Interviewer: An arginine projects from a helix at this site, offering both charge and hydrogen bonds. It belongs to our target, a bacterial colicin D immunity protein domain-containing protein.

The target sequence is: MTDLQGFHNKVMNFMVKLRNENVFDDSLYDEIFGTLEIFVEEWKTQDSIPKETFIICLYLTDFLAGGSRFLSDEDNEKLENACNAVHELFTTLED

The starting antibody Fv is: VH: EVQLVQSGAEVKKPGASVKVSCKASGYTFVMQEHHWVRQAPGQGLEWIGYIIAGTGSTTYRRKFQGRVTMTADTSTSTVYMELSSLRSEDTAVYYCARGRFGLGYYALRYWGQGTLVTVSS VL: DVQVTQSPSSLSASVGDRVTITCRSSQSLLDSKGYDELSWYLHKPGKAPQLLIYEASNRASGVPDRFSGSGSGTDFTLTISSLQPEDFATYYCQQYSSLPYTFGQGTKVEIK

This is the structural model for those sequences.
Amino acid sequence: MTDLQGFHNKVMNFMVKLRNENVFDDSLYDEIFGTLEIFVEEWKTQDSIPKETFIICLYLTDFLAGGSRFLSDEDNEKLENACNAVHELFTTLED
Amino acid sequence: EVQLVQSGAEVKKPGASVKVSCKASGYTFVMQEHHWVRQAPGQGLEWIGYIIAGTGSTTYRRKFQGRVTMTADTSTSTVYMELSSLRSEDTAVYYCARGRFGLGYYALRYWGQGTLVTVSS
Amino acid sequence: DVQVTQSPSSLSASVGDRVTITCRSSQSLLDSKGYDELSWYLHKPGKAPQLLIYEASNRASGVPDRFSGSGSGTDFTLTISSLQPEDFATYYCQQYSSLPYTFGQGTKVEIK
Repeated sequence: MTDLQGFHNKVMNFMVKLRNENVFDDSLYDEIFGTLEIFVEEWKTQDSIPKETFIICLYLTDFLAGGSRFLSDEDNEKLENACNAVHELFTTLED
Repeated sequence: EVQLVQSGAEVKKPGASVKVSCKASGYTFVMQEHHWVRQAPGQGLEWIGYIIAGTGSTTYRRKFQGRVTMTADTSTSTVYMELSSLRSEDTAVYYCARGRFGLGYYALRYWGQGTLVTVSS
Repeated sequence: DVQVTQSPSSLSASVGDRVTITCRSSQSLLDSKGYDELSWYLHKPGKAPQLLIYEASNRASGVPDRFSGSGSGTDFTLTISSLQPEDFATYYCQQYSSLPYTFGQGTKVEIK
């Protein structure tokens, strides 16, 4: 199981690569999403979410929203799909 | 609260180097994009470049390429800008600044207090 | 490089006056999402620049509503509806549509 700091580092690397290199790293995104699925299941059984993790997830969703003029239409579709998937995952906390 | 605190004024001779620090506080440092902007006496603002703190990735304005180096130290939440081969026209107040971190280019919302670098013989 | 040019270079005004400053870009700053990538800053000697307006017309947090921005594409205007004593400063427009970021030459607003 990836620890919280390891997860944070992966999210940061994904976002910086996307920002500086204009590359949507599919493999890294899949790792991030899979780990987030695990954390969300844990959080359903808890009264709280770690503050730093919450803040990093806010940055991630903001990063994924709205697209980029520097990316192809195909890669912008990946951003939109990722944003929707992450939002849908977080809504499961309502359950 | 976002604060950018810069190192103190420097006096240098032509040909020397200067390294200015900018310490960030109050948020996740590795997610920060720091820009450097200078203002020479009687002149307007001039953009130098930026660094992404988390990876150390940099982009420099062409005129500074080869003379400027930006670095980040995550253990102290501090970014640095080093300018080498100083000339009298490099005399200026140097500012670090930060904008929103996201996909794209953004306005510079947060600014350090500035560091006066004086180059004189 | 994208050039932005301000007019006037300086002006004299009294407290209560309406002040307008223009900024013209050498190319359109309108992005594919419909946002104009232009900002306005206030700068006083010995102080850090202060962001006033971003995306041509959005006031930054904490900026009084007497400051407004308008325009699109290549032509932009900063308006101060009723000049206050603390508004005597130099104003800069800045484009962030492409690198390098570039600033206008500045407009000094002086007390009459």

How do they meet?

Designer: Every structure and binding effect here is computed, not measured. Numbering runs sequentially along each chain. That arginine, target R19, forms a salt bridge with heavy-chain E33 and hydrogen bonds with the CDR-H3 backbone. The heavy-chain loops also cover target M12, M15, V16, Y59 and F63, while light-chain E37 pairs with target R69.

Interviewer: What does heavy-chain L to W at position 103 do?

Designer: It is expected to reduce affinity. This CDR-H3 leucine nestles among target L18, F63, S68 and L79. With tryptophan, no reliable pose emerges, perhaps because the ring is too large. The start remains the reference, our best design so far.

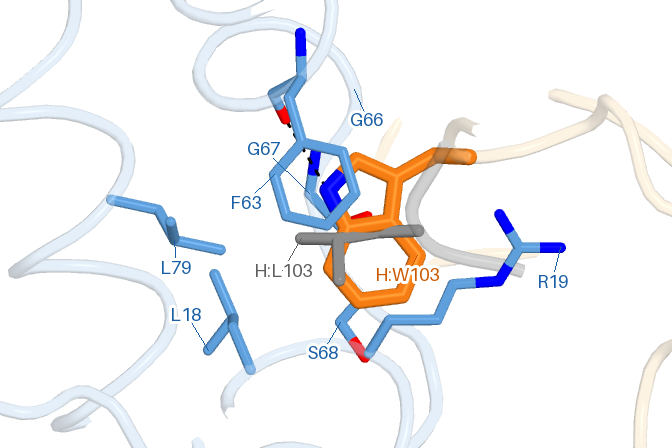
Heavy-chain L to W at position 103, with the old side chain gray, the new orange, and target residues including L18 and F63 blue. Throughout, dashed lines are the polar contacts of just the one model drawn; some don't hold up in repeat predictions, and the text doesn't count them.

Interviewer: And heavy-chain T to Y at position 28 with M to V at position 31?

Designer: Together they are expected to enhance affinity greatly, and become the reference. In CDR-H1, threonine has no consistent partner, whereas tyrosine reaches target E52, I55 and I56. Valine keeps methionine's contact with target Y59 and trades M12 and M15 for I55. Heavy-chain L103 also gains target G66. Broader coverage may explain the gain, but neither swap can be credited alone.

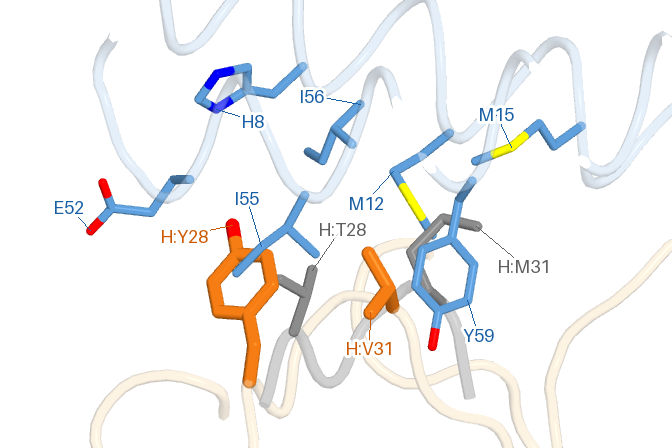
Heavy-chain T to Y at position 28 and M to V at position 31, near target I55, I56 and Y59.

Interviewer: What about heavy-chain G to W at position 54?

Designer: That is expected to hurt. The CDR-H2 glycine only grazes target M12; tryptophan covers H8, N9, M12 and I56 and hydrogen-bonds to N9. CDR-H1 gains some contacts but loses others with target I56, M12 and I55, suggesting that the ring displaces its neighbours.

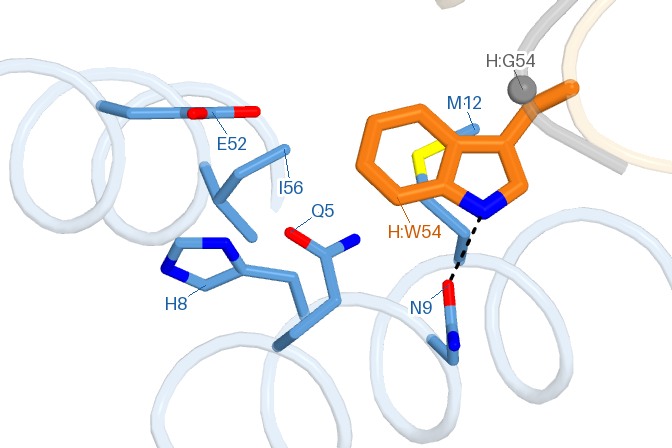
Heavy-chain G to W at position 54, beside target H8, N9 and M12.

Interviewer: Heavy-chain V to M at position 31 with L to G at position 103?

Designer: This variant is far less likely to bind, by the model, and cannot be placed confidently. In the reference, valine touches target I55 and Y59, and leucine covers the patch around F63. Either change could contribute.

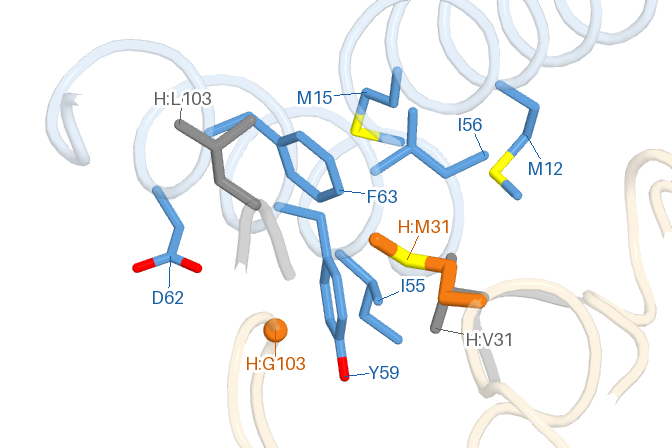
Heavy-chain V to M at position 31 and L to G at position 103, overlaid on the reference pose near target Y59 and F63.

Interviewer: How does heavy-chain V to M at position 30 fare?

Designer: It is expected to reduce affinity sharply. Both side chains touch target M12, so the local contact does not explain it. Elsewhere, hydrogen bonds disappear between heavy-chain Q32 and target Y59, and between light-chain S97 and target R69, possibly reflecting a shifted fit.

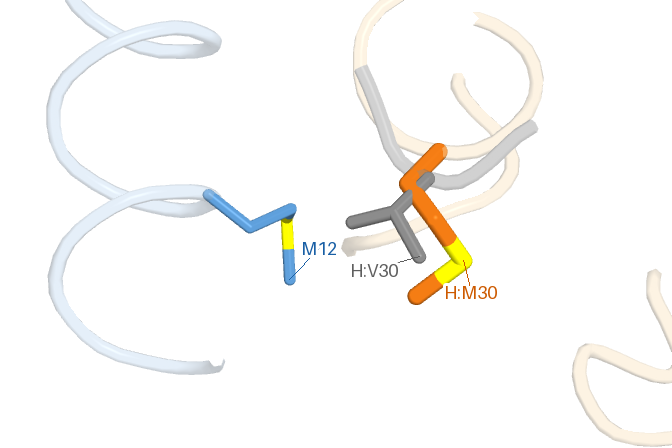
Heavy-chain V to M at position 30, with the old binder overlaid on the new pose beside target M12.

Interviewer: Take heavy-chain Q to F at position 32 with light-chain S to Q at position 97.

Designer: The pair is expected to hurt badly, and gives no dependable pose. Both original residues hydrogen-bond to the target, at Y59 and R69 respectively. Disrupting either bond could be responsible.

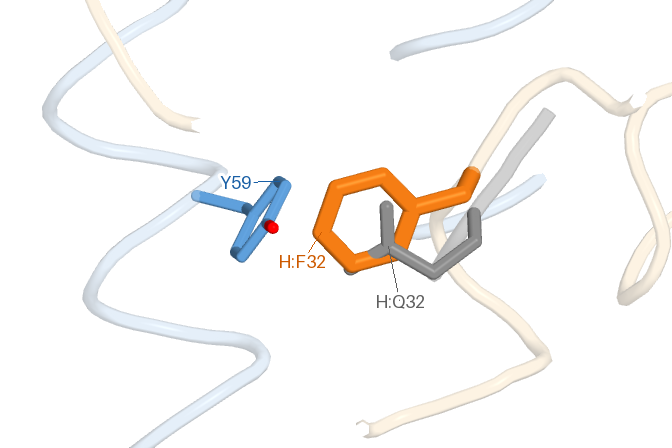
Heavy-chain Q to F at position 32, overlaid on the reference pose beside target Y59.

Interviewer: And heavy-chain F to W at position 101?

Designer: By the model, binding becomes much less likely. This CDR-H3 phenylalanine sits among target M12, M15, V16, Y59 and F63. Tryptophan keeps all but Y59, and heavy-chain V31 loses target I55. The hydrophobic pocket seems sized for the smaller ring.

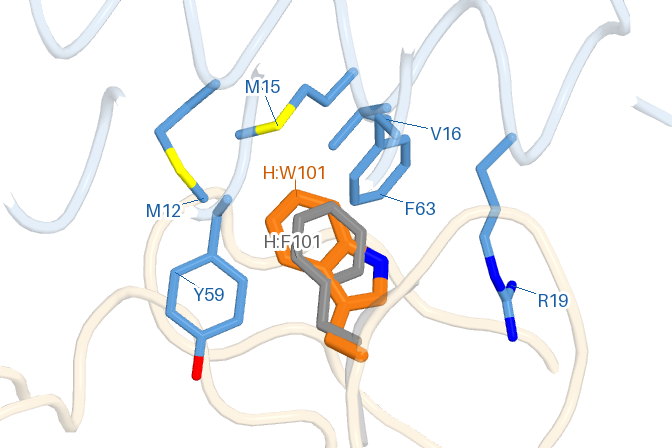
Heavy-chain F to W at position 101, among target M15, Y59 and F63.

Interviewer: What about heavy-chain G to L at position 104?

Designer: This swap is expected to help, and joins the reference. Glycine merely brushes target R19, while leucine rests against S68 and F70 in a target loop. It probably gives CDR-H3 useful nonpolar contact with that aromatic ring.

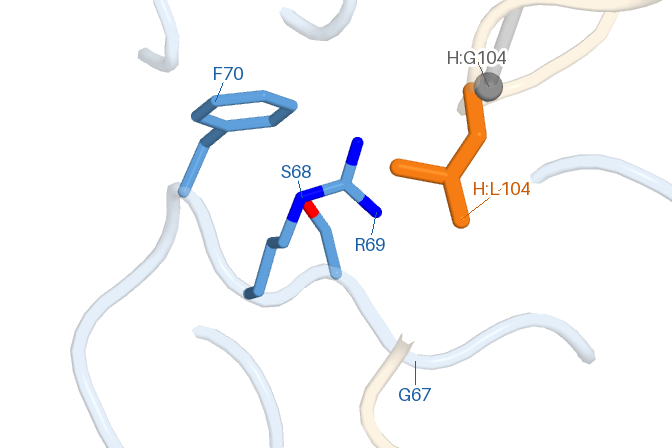
Heavy-chain G to L at position 104, beside target S68 and F70.

Interviewer: Heavy-chain G to D at position 99 with F to G at position 101?

Designer: A large reduction in affinity is expected, and the placement is uncertain. The original glycine has no stable target contact, but phenylalanine fills the pocket by target M15 and F63. Emptying it is a plausible cause, though the added charge may matter too.

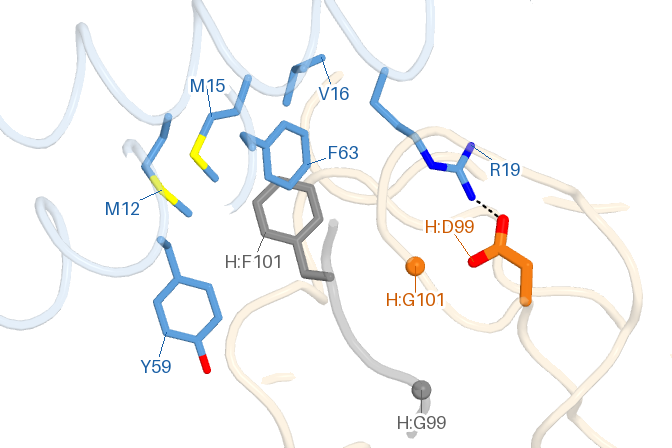
Heavy-chain G to D at position 99 and F to G at position 101, near target M15 and F63.

Interviewer: How about heavy-chain V to Y at position 31?

Designer: The variant is less likely to bind, by the model. Tyrosine keeps valine's contacts with target I55 and Y59 and adds M12 and I56. However, heavy-chain V30 and Y28 lose those same two partners, so the ring seems to compete for surface already covered.

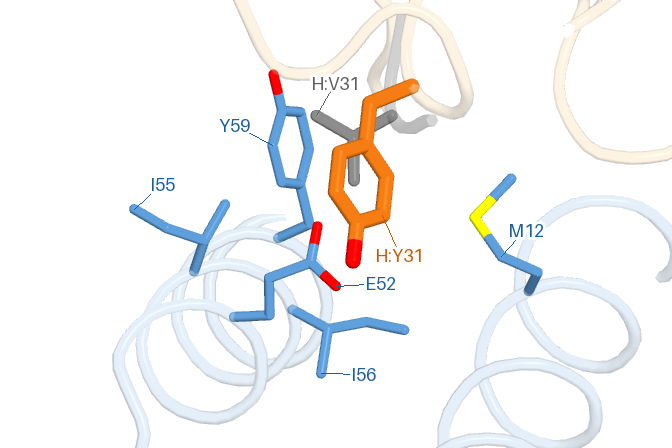
Heavy-chain V to Y at position 31, among target M12, I55, I56 and Y59.

Interviewer: And heavy-chain Q to F at position 32 alone?

Designer: It is expected to hurt severely, with no trustworthy pose. Phenylalanine cannot make glutamine's hydrogen bond to target Y59, and its bulk may fit poorly. This swap could account for the earlier paired result without the light-chain change.

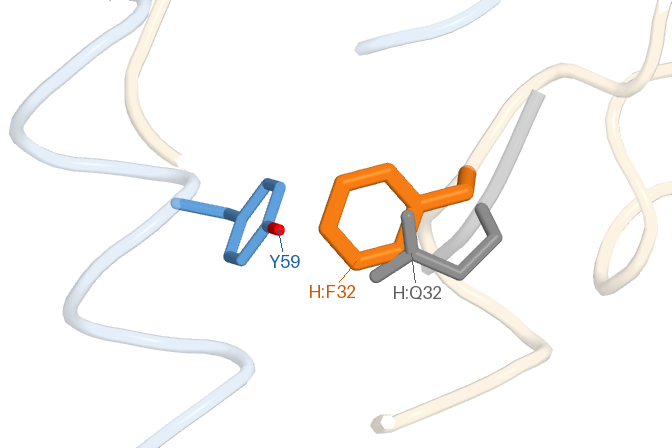
Heavy-chain Q to F at position 32, laid over the reference pose near target Y59.

Interviewer: Heavy-chain L to G at position 103 alone?

Designer: That is expected to reduce affinity greatly, and no convincing complex emerges. Leucine lies against target F63, G66, G67 and S68. Glycine presumably leaves that patch bare and may loosen the loop.

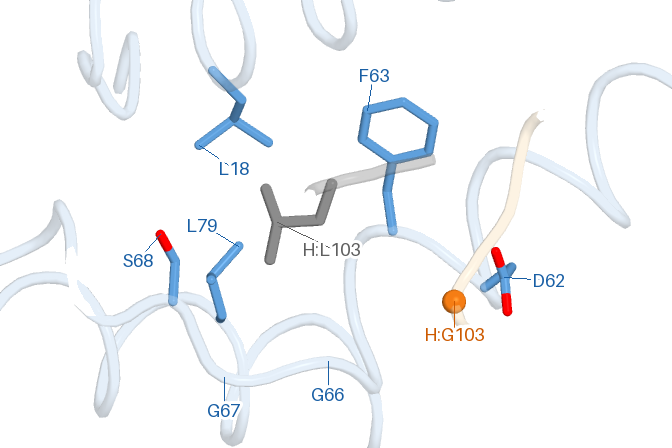
Heavy-chain L to G at position 103, overlaid on the reference pose near target F63 and S68.

Interviewer: What does heavy-chain T to I at position 59 do?

Designer: It is expected to enhance affinity, and is carried into the reference. The CDR-H2 threonine hardly reaches target N20. Isoleucine settles against it, as heavy-chain Y50 now does too. Even a polar residue apparently offers useful packing surface.

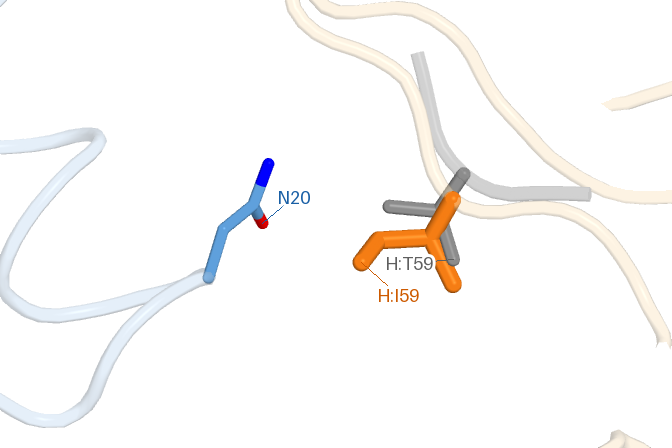
Heavy-chain T to I at position 59, beside target N20.

Interviewer: Heavy-chain I to W at position 59 with L to R at position 103?

Designer: The model makes this variant far less likely to bind and cannot position it reliably. Tryptophan may crowd target N20, where isoleucine fits, while arginine brings charge to leucine's place beside target F63. Their effects cannot be separated.

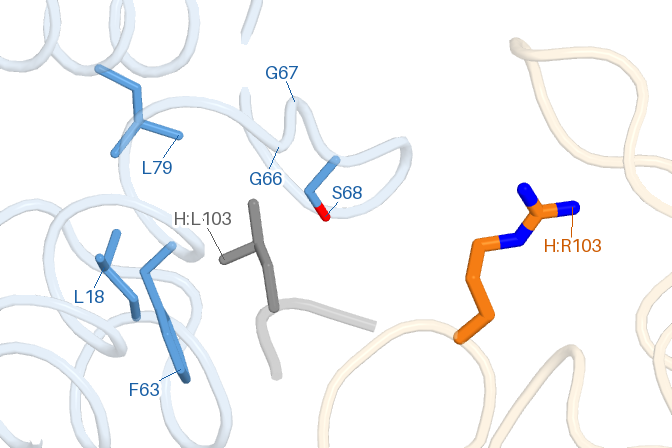
Heavy-chain L to R at position 103, overlaid on the reference pose near target L18 and F63.

Interviewer: Consider heavy-chain V to Y at position 30 with I to S at position 59.

Designer: These are expected to hurt considerably. Tyrosine retains target M12, adds H8 and I56, and hydrogen-bonds to N9. Serine loses isoleucine's contact with target N20, and heavy-chain Y50 stops packing there, although heavy-chain S57 gains a hydrogen bond to it. The lost packing may outweigh the gains, but neither swap is isolated.

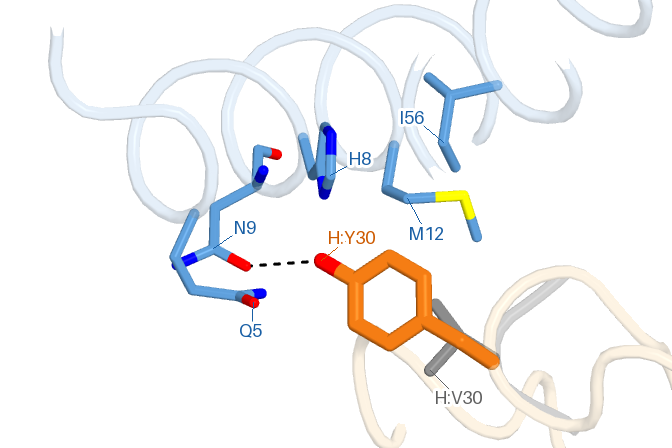
Heavy-chain V to Y at position 30, near target H8, N9, M12 and I56.

Interviewer: Heavy-chain Y to S at position 28 with L to Y at position 103?

Designer: Affinity is expected to fall steeply, and the pose is unresolved. Serine is probably too short to replace tyrosine against target E52, I55 and I56, while the new ring may not fit leucine's space by target F63.

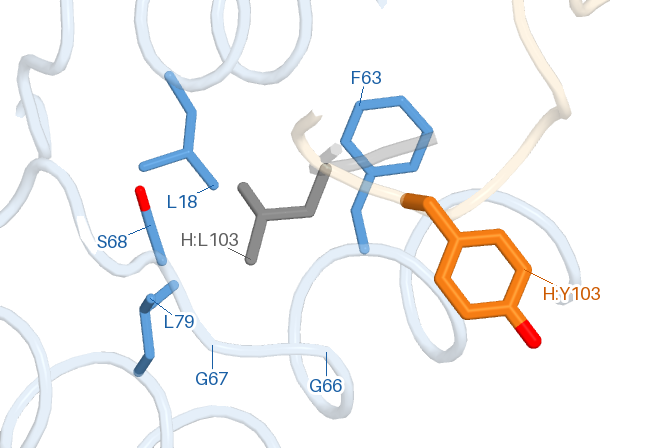
Heavy-chain L to Y at position 103, near target F63, G66 and S68.

Interviewer: And heavy-chain L to G at position 103 in the current reference?

Designer: Again it is expected to hurt greatly. Here there is a pose: leucine's contacts with target F63 and G66 through S68 vanish, and glycine only skims D62. Other contacts rearrange, with heavy-chain F101 losing target M12 and heavy-chain Y50 shifting from target N20 to R19. Leucine may therefore steady the wider interface.

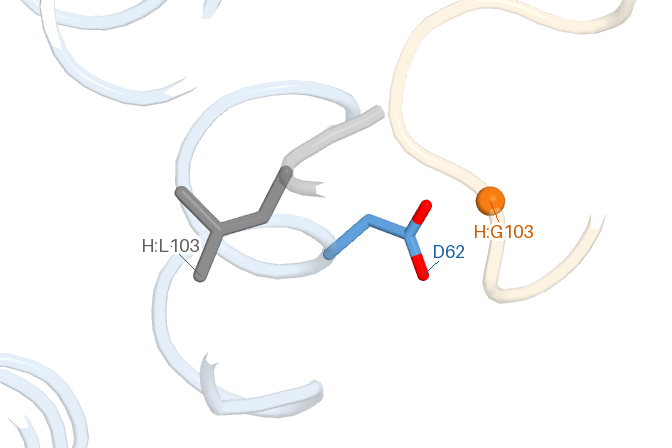
Heavy-chain L to G at position 103, with the old binder overlaid on the new pose beside target D62.

Interviewer: Which design comes out best overall?

Designer: The one with heavy-chain T to Y at position 28, M to V at position 31, T to I at position 59 and G to L at position 104. By the model, it is far more likely to bind than the start, and its interface is confidently predicted.

Its sequence is: VH: EVQLVQSGAEVKKPGASVKVSCKASGYYFVVQEHHWVRQAPGQGLEWIGYIIAGTGSTIYRRKFQGRVTMTADTSTSTVYMELSSLRSEDTAVYYCARGRFGLLYYALRYWGQGTLVTVSS VL: DVQVTQSPSSLSASVGDRVTITCRSSQSLLDSKGYDELSWYLHKPGKAPQLLIYEASNRASGVPDRFSGSGSGTDFTLTISSLQPEDFATYYCQQYSSLPYTFGQGTKVEIK

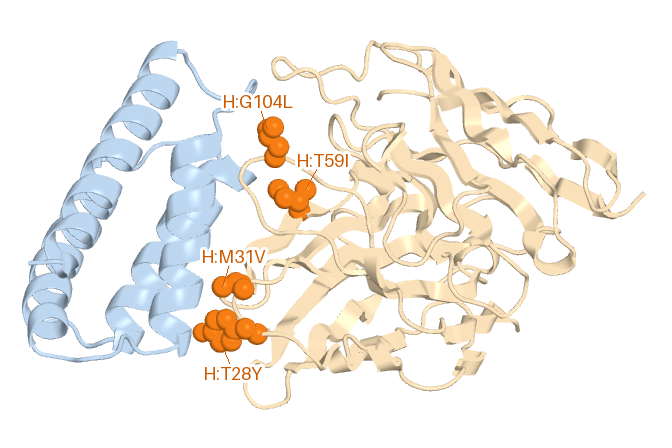
The whole final complex, with the target pale blue, the binder pale orange, and side chains differing from the start as orange spheres.

Interviewer: What does this target want from a binder?

Designer: The predictions favor closely fitted hydrophobic side chains at the centre: heavy-chain F101 among target M15, Y59 and F63, and heavy-chain L103 between target F63 and the adjoining loop. Around them, they favor heavy-chain L104 against target F70, heavy-chain I59 against target N20, and heavy-chain Y28 and V31 together over target I55.

The favored design also keeps polar partners: heavy-chain Q32 for target Y59, and the acidic heavy-chain E33 and light-chain E37 for target R19 and R69, though no variant tests those salt bridges.

The predictions argue against enlarging or stripping the central side chains, replacing that glutamine with phenylalanine, or adding bulk at heavy-chain positions 30, 31 and 54. They favor new contacts that leave the neighbouring ones in place.